Engineer: The site is a helical surface where leucine, methionine and tryptophan lie among charged and amide side chains, so a binder has to cover greasy groups without stranding polar ones. The target is an SXP/RAL-2 family protein from Onchocercidae with an Ani s 5-like cation-binding domain, and the binder is a 94-residue minibinder.

Target sequence: MLFWFLGSCIFRNVFCLPEFVTKLPTEKKEEYKMLYEKQKDLTRTEFHDLCQNWAENQGAKIKKEYRQYRLSEERYIEKRDRILRKRLDKTNGSDIAKKFLYELLDLQKNMDITLKMYEAAEEEMRNSLTITVLREATKIWNSLDPAHIE

Starting binder: MKKKVKPSQRGPLAAALAAIDKARAAEDTEELAARTKEALAELENLGKSGFPMTPSIQNDIAVLTGFVENPENSRARKMKVKIYALEVKLELQA

Predicted complex (target, then binder):
Amino acid sequence: MLFWFLGSCIFRNVFCLPEFVTKLPTEKKEEYKMLYEKQKDLTRTEFHDLCQNWAENQGAKIKKEYRQYRLSEERYIEKRDRILRKRLDKTNGSDIAKKFLYELLDLQKNMDITLKMYEAAEEEMRNSLTITVLREATKIWNSLDPAHIE
Amino acid sequence: MKKKVKPSQRGPLAAALAAIDKARAAEDTEELAARTKEALAELENLGKSGFPMTPSIQNDIAVLTGFVENPENSRARKMKVKIYALEVKLELQA
Repeated sequence: MLFWFLGSCIFRNVFCLPEFVTKLPTEKKEEYKMLYEKQKDLTRTEFHDLCQNWAENQGAKIKKEYRQYRLSEERYIEKRDRILRKRLDKTNGSDIAKKFLYELLDLQKNMDITLKMYEAAEEEMRNSLTITVLREATKIWNSLDPAHIE
Repeated sequence: MKKKVKPSQRGPLAAALAAIDKARAAEDTEELAARTKEALAELENLGKSGFPMTPSIQNDIAVLTGFVENPENSRARKMKVKIYALEVKLELQA
């Protein structure tokens, strides 16, 4: 249970539907939810491409709304990375703990891995640290306030 | 179930979906092209069974046919997404 470094804003799930989708007729909303059944096998980029393909088949309005949603998501990921790196730069910590967190940010920014690949890589990174360093890295990470990006 | 699929179409649909599953599991471009070619054959059989081959499905088939004919001219990741998109469309039609 131990996905403390995953934010809900990095890997969206069926409980975090785009706002414009929540306003769609029930049939279309259910179609969009079916796309999430494929998500585990896809990178974030591939999943966005799949959703874009669906949106293009729904007509001009939904196509435009999905494109705007996708741009907003991409901007958020870049902004999040920039803000968290700046906060980490200002934080005191061991070289090993801070290196781990910079690598974690690189991993979280990578749109071309699946959730399964992310989890495996993140676990391998954690297992490479002593428990003392891991506890330090966790404390630093929480101090960065990663759930709150302006 | 709440399916619109005729009994005579169930076998061809299952075969097409199985071939698509193998294609989406491909590990490289050569395997992807080979499995996609097999999936296209099953999709032809599905069309012959009377399954509704919508314009959107036909367009995906055309794109994938072009990929199979010239795999080096296409990005494998884009074709993988097309395969998933086609799978979803078939499932929604079923």

What holds them together?

Analyst: Every structure and binding outcome here comes from a prediction model, and none is measured. The binder mainly uses its fourth helix. Its V81, Y84, V88 and L92 lie along the target, while its K80 pairs with target E46 and its E87 and E91 with target K38. Each candidate is compared with the parent sequence, the best design up to that point.

Engineer: Binder A85, on that helix, only grazes target L50 and N53. What does A85I do?

Analyst: It ranks far lower, and no reliable pose emerges. The light contact may mean there is room for a methyl group and little more.

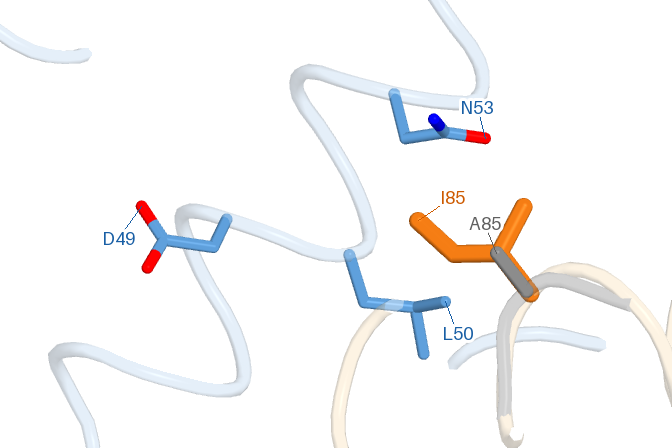
A85I overlaid on the parent pose near target D49, L50 and N53, with the old side chain gray, the new one orange and target residues blue. The close-ups each come from a single predicted structure, whose polar contacts are dashed; the text follows the consensus of the predictions, so the two can differ.

Engineer: And A85L, at the same spot beside target L50 and N53?

Analyst: Again the candidate ranks far lower, with no dependable pose. Leucine suits a helix better than isoleucine does, so their shared bulk is the likelier problem.

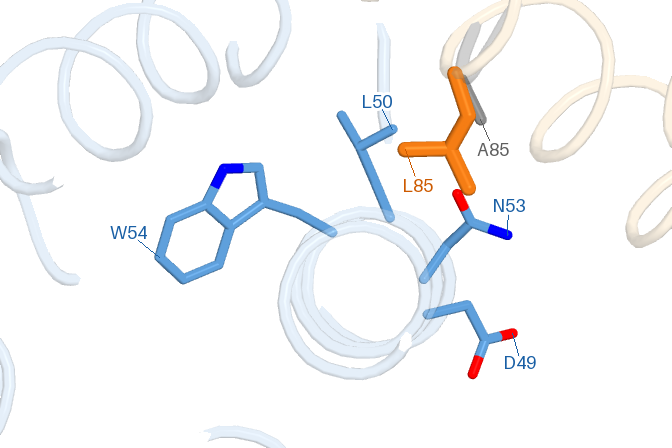
A85L overlaid on the parent pose near target D49, L50, N53 and W54.

Engineer: Next come S56T, N59K, V88I and K89L together. On the third helix, S56 brushes target N57 and N59 has no stable contact. On the fourth, V88 rests on target L35 and K38, and K89 grazes N53 and N57.

Analyst: This candidate ranks higher and becomes the parent sequence. I88 keeps valine's contacts and also reaches target L50, and binder K82 gains a hydrogen bond to N53. T56 still only brushes N57, while K59 and L89 have no lasting partner. Isoleucine's extra carbon plausibly fills a hydrophobic gap, but no single substitution can take the credit.

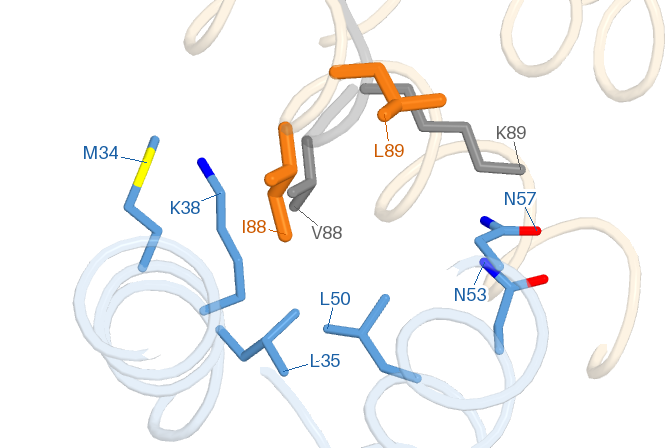
V88I and K89L with target M34, L35, K38, L50, N53 and N57.

Engineer: What about K82E, at the fourth-helix lysine that hydrogen bonds to target N53?

Analyst: That ranks lower. The binder adopts a different pose, with E82 against target L6 and hydrogen bonded to S8. Glutamate cannot donate a hydrogen bond as lysine does, and the reversed charge may also disfavor the earlier arrangement.

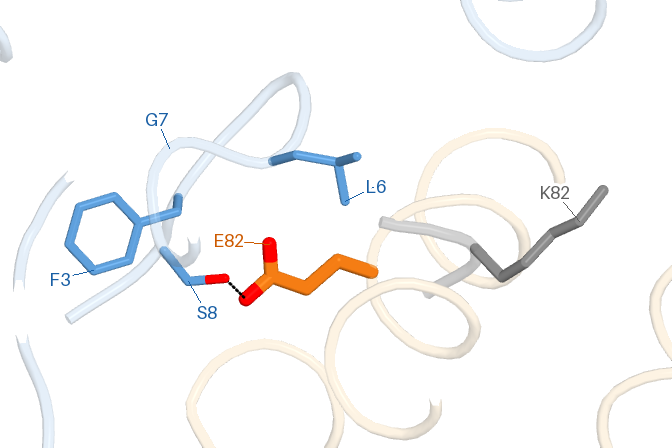
K82E with target F3, L6, G7 and S8, the old binder overlaid on the new pose.

Engineer: Binder E91, near the end of that helix, forms a salt bridge with target K38. How does E91D fare?

Analyst: Far lower in rank. D91 makes only glancing contact with target M34 and K38, and the bridge is gone. The charge is the same, so aspartate is probably one methylene too short.

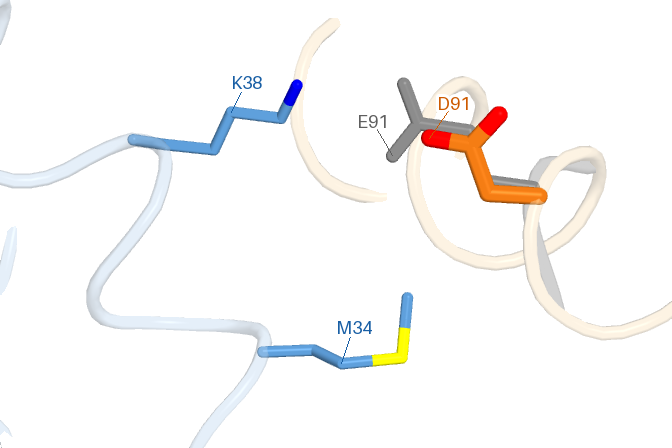
E91D with target M34 and K38.

Engineer: Q93L changes the binder's penultimate residue, which has no steady contact with the target.

Analyst: It ranks higher and is carried forward, although L93 has no steady contact either. The pose shifts, so binder T56 now lies against target E31 and hydrogen bonds to E31 and Q58. Binder R77 and V81 leave target E46, and E87 loses its bridge to K38. The new polar anchoring may outweigh those losses, but the contacts don't explain why leucine causes the shift.

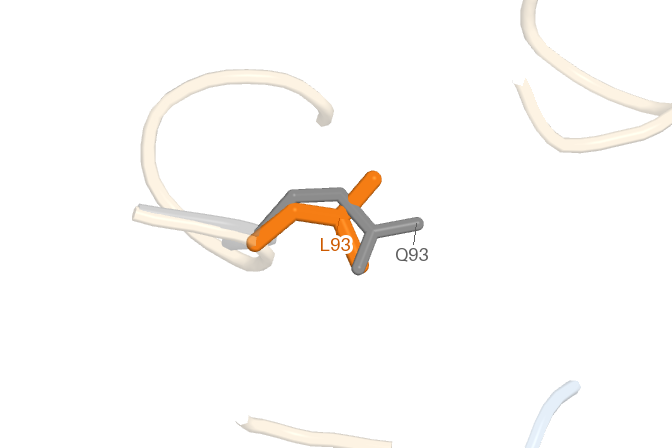
Q93L, the old binder overlaid on the new pose, with no target residue close enough to draw.

Engineer: Binder Y84, midway along the fourth helix, lies against target K38, L42 and L50. What happens with Y84L?

Analyst: The candidate ranks much lower and has no trustworthy pose. A broad ring can span two leucines and the aliphatic stem of a lysine, which the smaller side chain probably cannot.

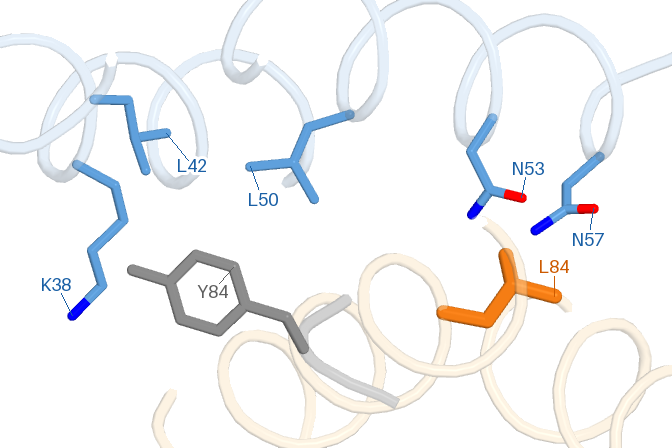
Y84L overlaid on the parent pose near target K38, L42, L50, N53 and N57.

Engineer: Now R77Y, earlier in that helix, where arginine currently has no stable target partner.

Analyst: This ranks far lower. Y77 just grazes target E46 and D49, and the pose moves. Binder K80 pairs with E46, V81 meets E46 and Y84 meets D41, but T56 loses its hold on E31 and Q58. The cost may lie in that movement more than in the tyrosine's own contacts.

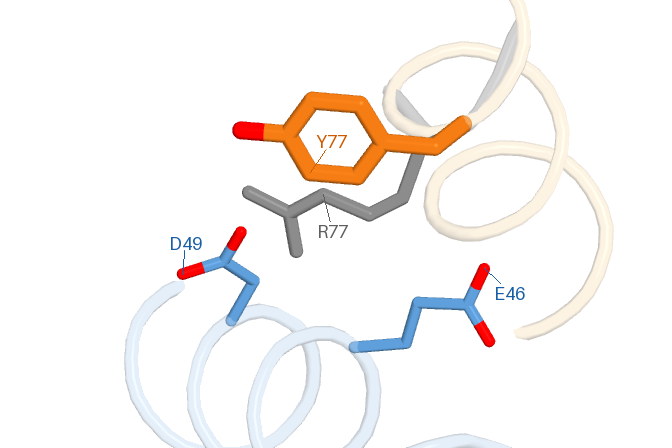
R77Y with target E46 and D49, the old binder overlaid on the new pose.

Engineer: Take P55G, K59Q, E91R and L92N together. On the third helix, P55 brushes target E27 and K59 rests on N57. On the fourth, E91 bridges to target K38 and L92 covers E31 and M34.

Analyst: The combination ranks far lower, without a credible pose. E91R is a reasonable suspect, since it puts a positive charge opposite target K38, but the four effects cannot be separated.

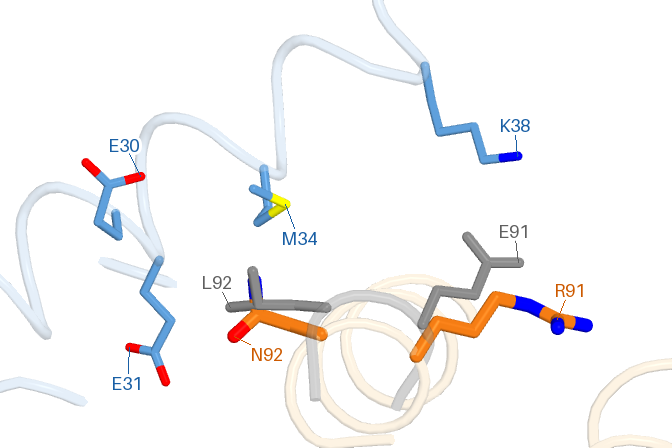
L92N and E91R with target E30, E31, M34 and K38.

Engineer: What of M1L? The binder's first residue sits in a loop and just touches target E30.

Analyst: It ranks much lower. L1 has no lasting contact, and the pose shifts. Binder R24 bridges to target D41 and R77 settles on T45 and E46, while T56 lets go of E31 and Q58. That loss echoes R77Y, though the contacts leave it unclear why so mild a substitution moves the binder.

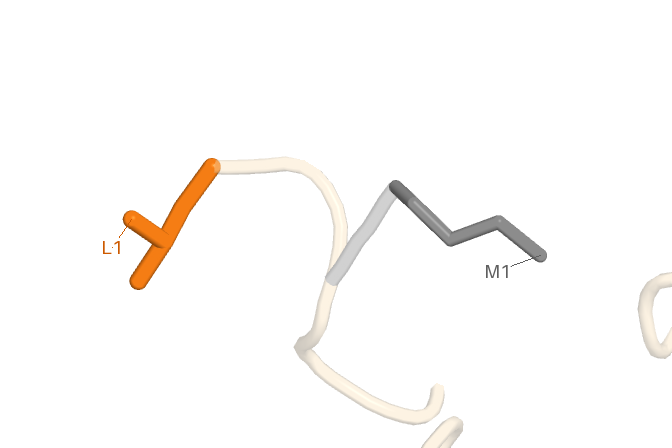
M1L, the old binder overlaid on the new pose, with no target residue close enough to draw.

Engineer: Consider L92V, at the fourth-helix leucine lying on target E31 and M34.

Analyst: The result ranks far lower. V92 keeps M34 but not E31, and its neighbors suffer too: binder I88 loses M34 and L89 loses E31. Valine branches right beside the backbone, which may disturb how this end of the helix seats.

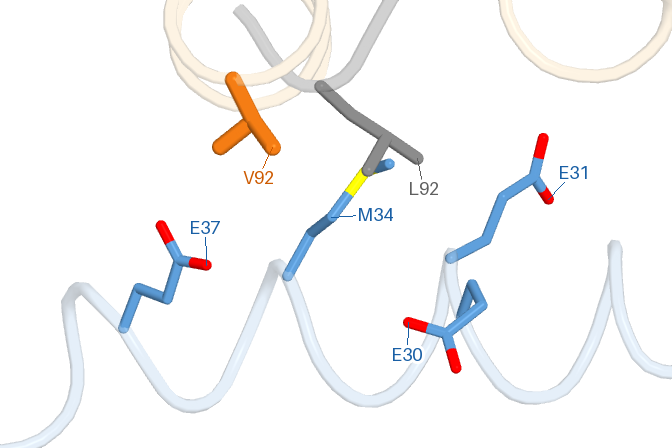
L92V with target E30, E31, M34 and E37.

Engineer: Binder D60, on the third helix, hydrogen bonds to target N53 and N57. How does D60W do?

Analyst: It ranks far lower, and the pose cannot be placed reliably. A compact carboxylate accepts hydrogen bonds from asparagine amides well. Tryptophan gives that up and probably crowds the site.

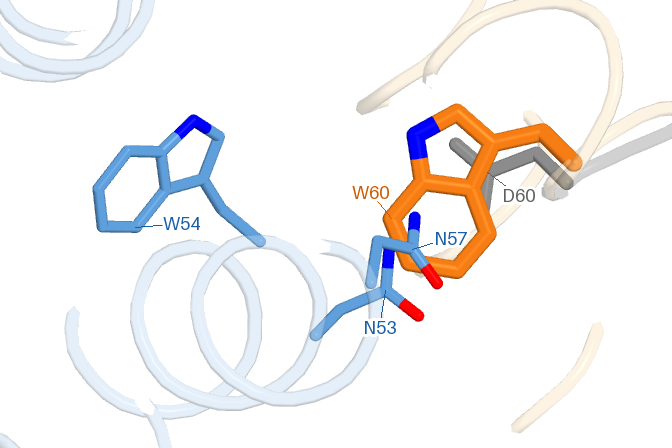
D60W overlaid on the parent pose near target N53, W54 and N57.

Engineer: And R77I? In the parent sequence, that arginine still has no steady target contact.

Analyst: Much lower in rank, with no convincing pose. No lost contact accounts for it. Both substitutions at this position remove a positive charge near an acidic part of the target, which may matter in this background.

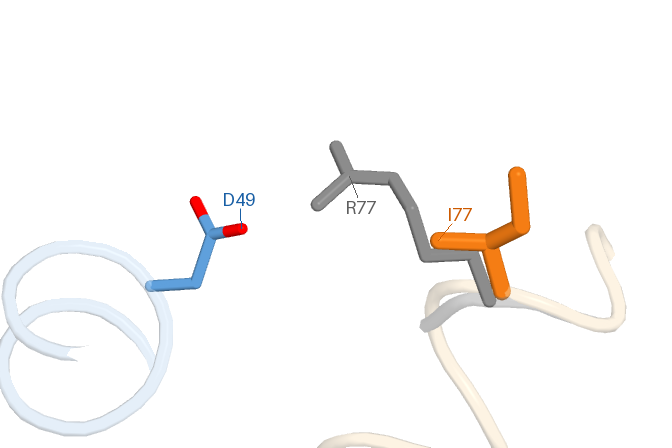
R77I overlaid on the parent pose near target D49.

Engineer: L92G removes the binder side chain that covers target E31 and M34.

Analyst: This candidate ranks higher and becomes the parent sequence. G92 hardly meets M34, but binder L93 now lies against it. Glycine may give the helix end the room or flexibility to let the neighboring leucine take over, which valine would not offer.

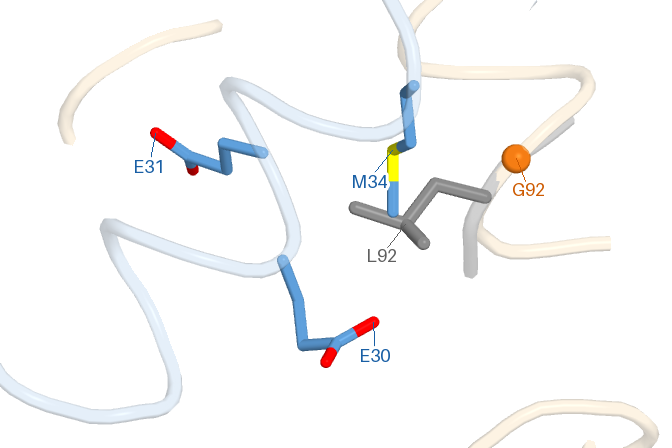
L92G with target E30, E31 and M34.

Engineer: Binder I88 now contacts target M34, L35, K38 and L50. What does I88Q do?

Analyst: It ranks far lower. Q88 retains only L35 and K38, and binder V81 also loses target L50. A polar amide is likely a poor match for this largely hydrophobic cluster.

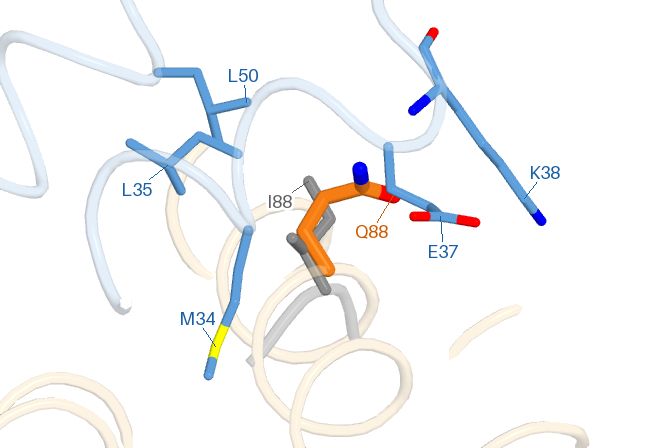
I88Q with target M34, L35, E37, K38 and L50.

Engineer: What about R77Y in the present parent sequence, where the arginine forms a salt bridge with target D49?

Analyst: It ranks about level, so the parent sequence stays. Y77 rests on D49 and hydrogen bonds to it, while binder Y84 loses target L50. The hydroxyl seems to stand in for the salt bridge, so a positive charge is not essential here. The same substitution ranked far lower before L92G, which shows how much an outcome can depend on the background.

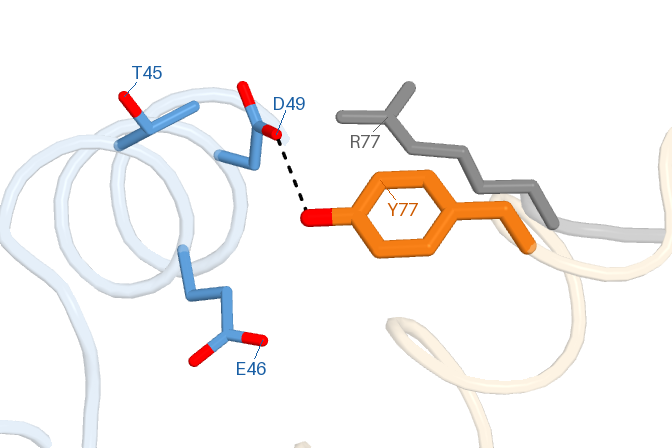
R77Y with target T45, E46 and D49.

Engineer: Which design comes out best overall?

Analyst: The one carrying S56T, N59K, V88I, K89L, L92G and Q93L. It ranks far higher than the start, and its predicted interface is confident.

Final binder: MKKKVKPSQRGPLAAALAAIDKARAAEDTEELAARTKEALAELENLGKSGFPMTPTIQKDIAVLTGFVENPENSRARKMKVKIYALEILLEGLA

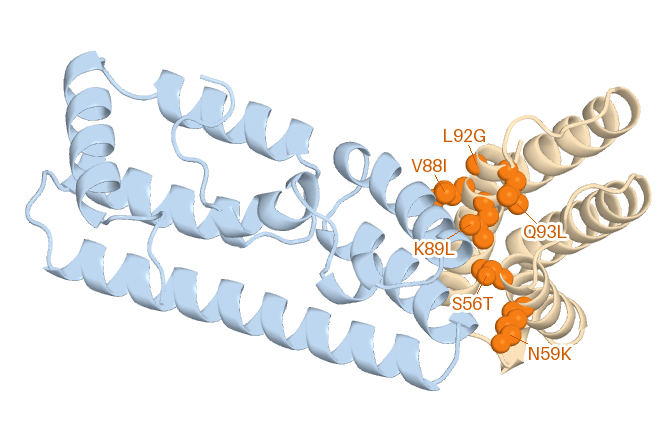
The whole final complex, with the target pale blue, the binder pale orange and side chains that differ from the start as orange spheres.

Engineer: So what does this target want from a binder?

Analyst: The predictions favor a hydrophobic strip along the binder's fourth helix. That means an aromatic ring at 84 against target L42 and L50, and a nonpolar side chain such as isoleucine at 88 among M34, L35, K38 and L50. Binder V81 and L89 extend the strip, and glycine at 92 goes with leucine at 93 covering target M34.

Around it they favor well-matched polar groups. Glutamate at 91 reaches target K38, lysine at 82 bonds to N53, and aspartate at 60 bonds to N53 and N57. Binder T56 holds target E31 and Q58, and K59 bonds to the backbone of N57. Position 77 meets target D49 with arginine or, in the final background, tyrosine.

They disfavor bulk at 85 or 60, leucine at 84, an amide at 88, a shorter acid at 91, an acid at 82, valine at 92 and isoleucine at 77. Even substitutions with little direct contact, such as M1L, call for caution, because they can shift the predicted pose and undo the hydrogen bonds of binder T56.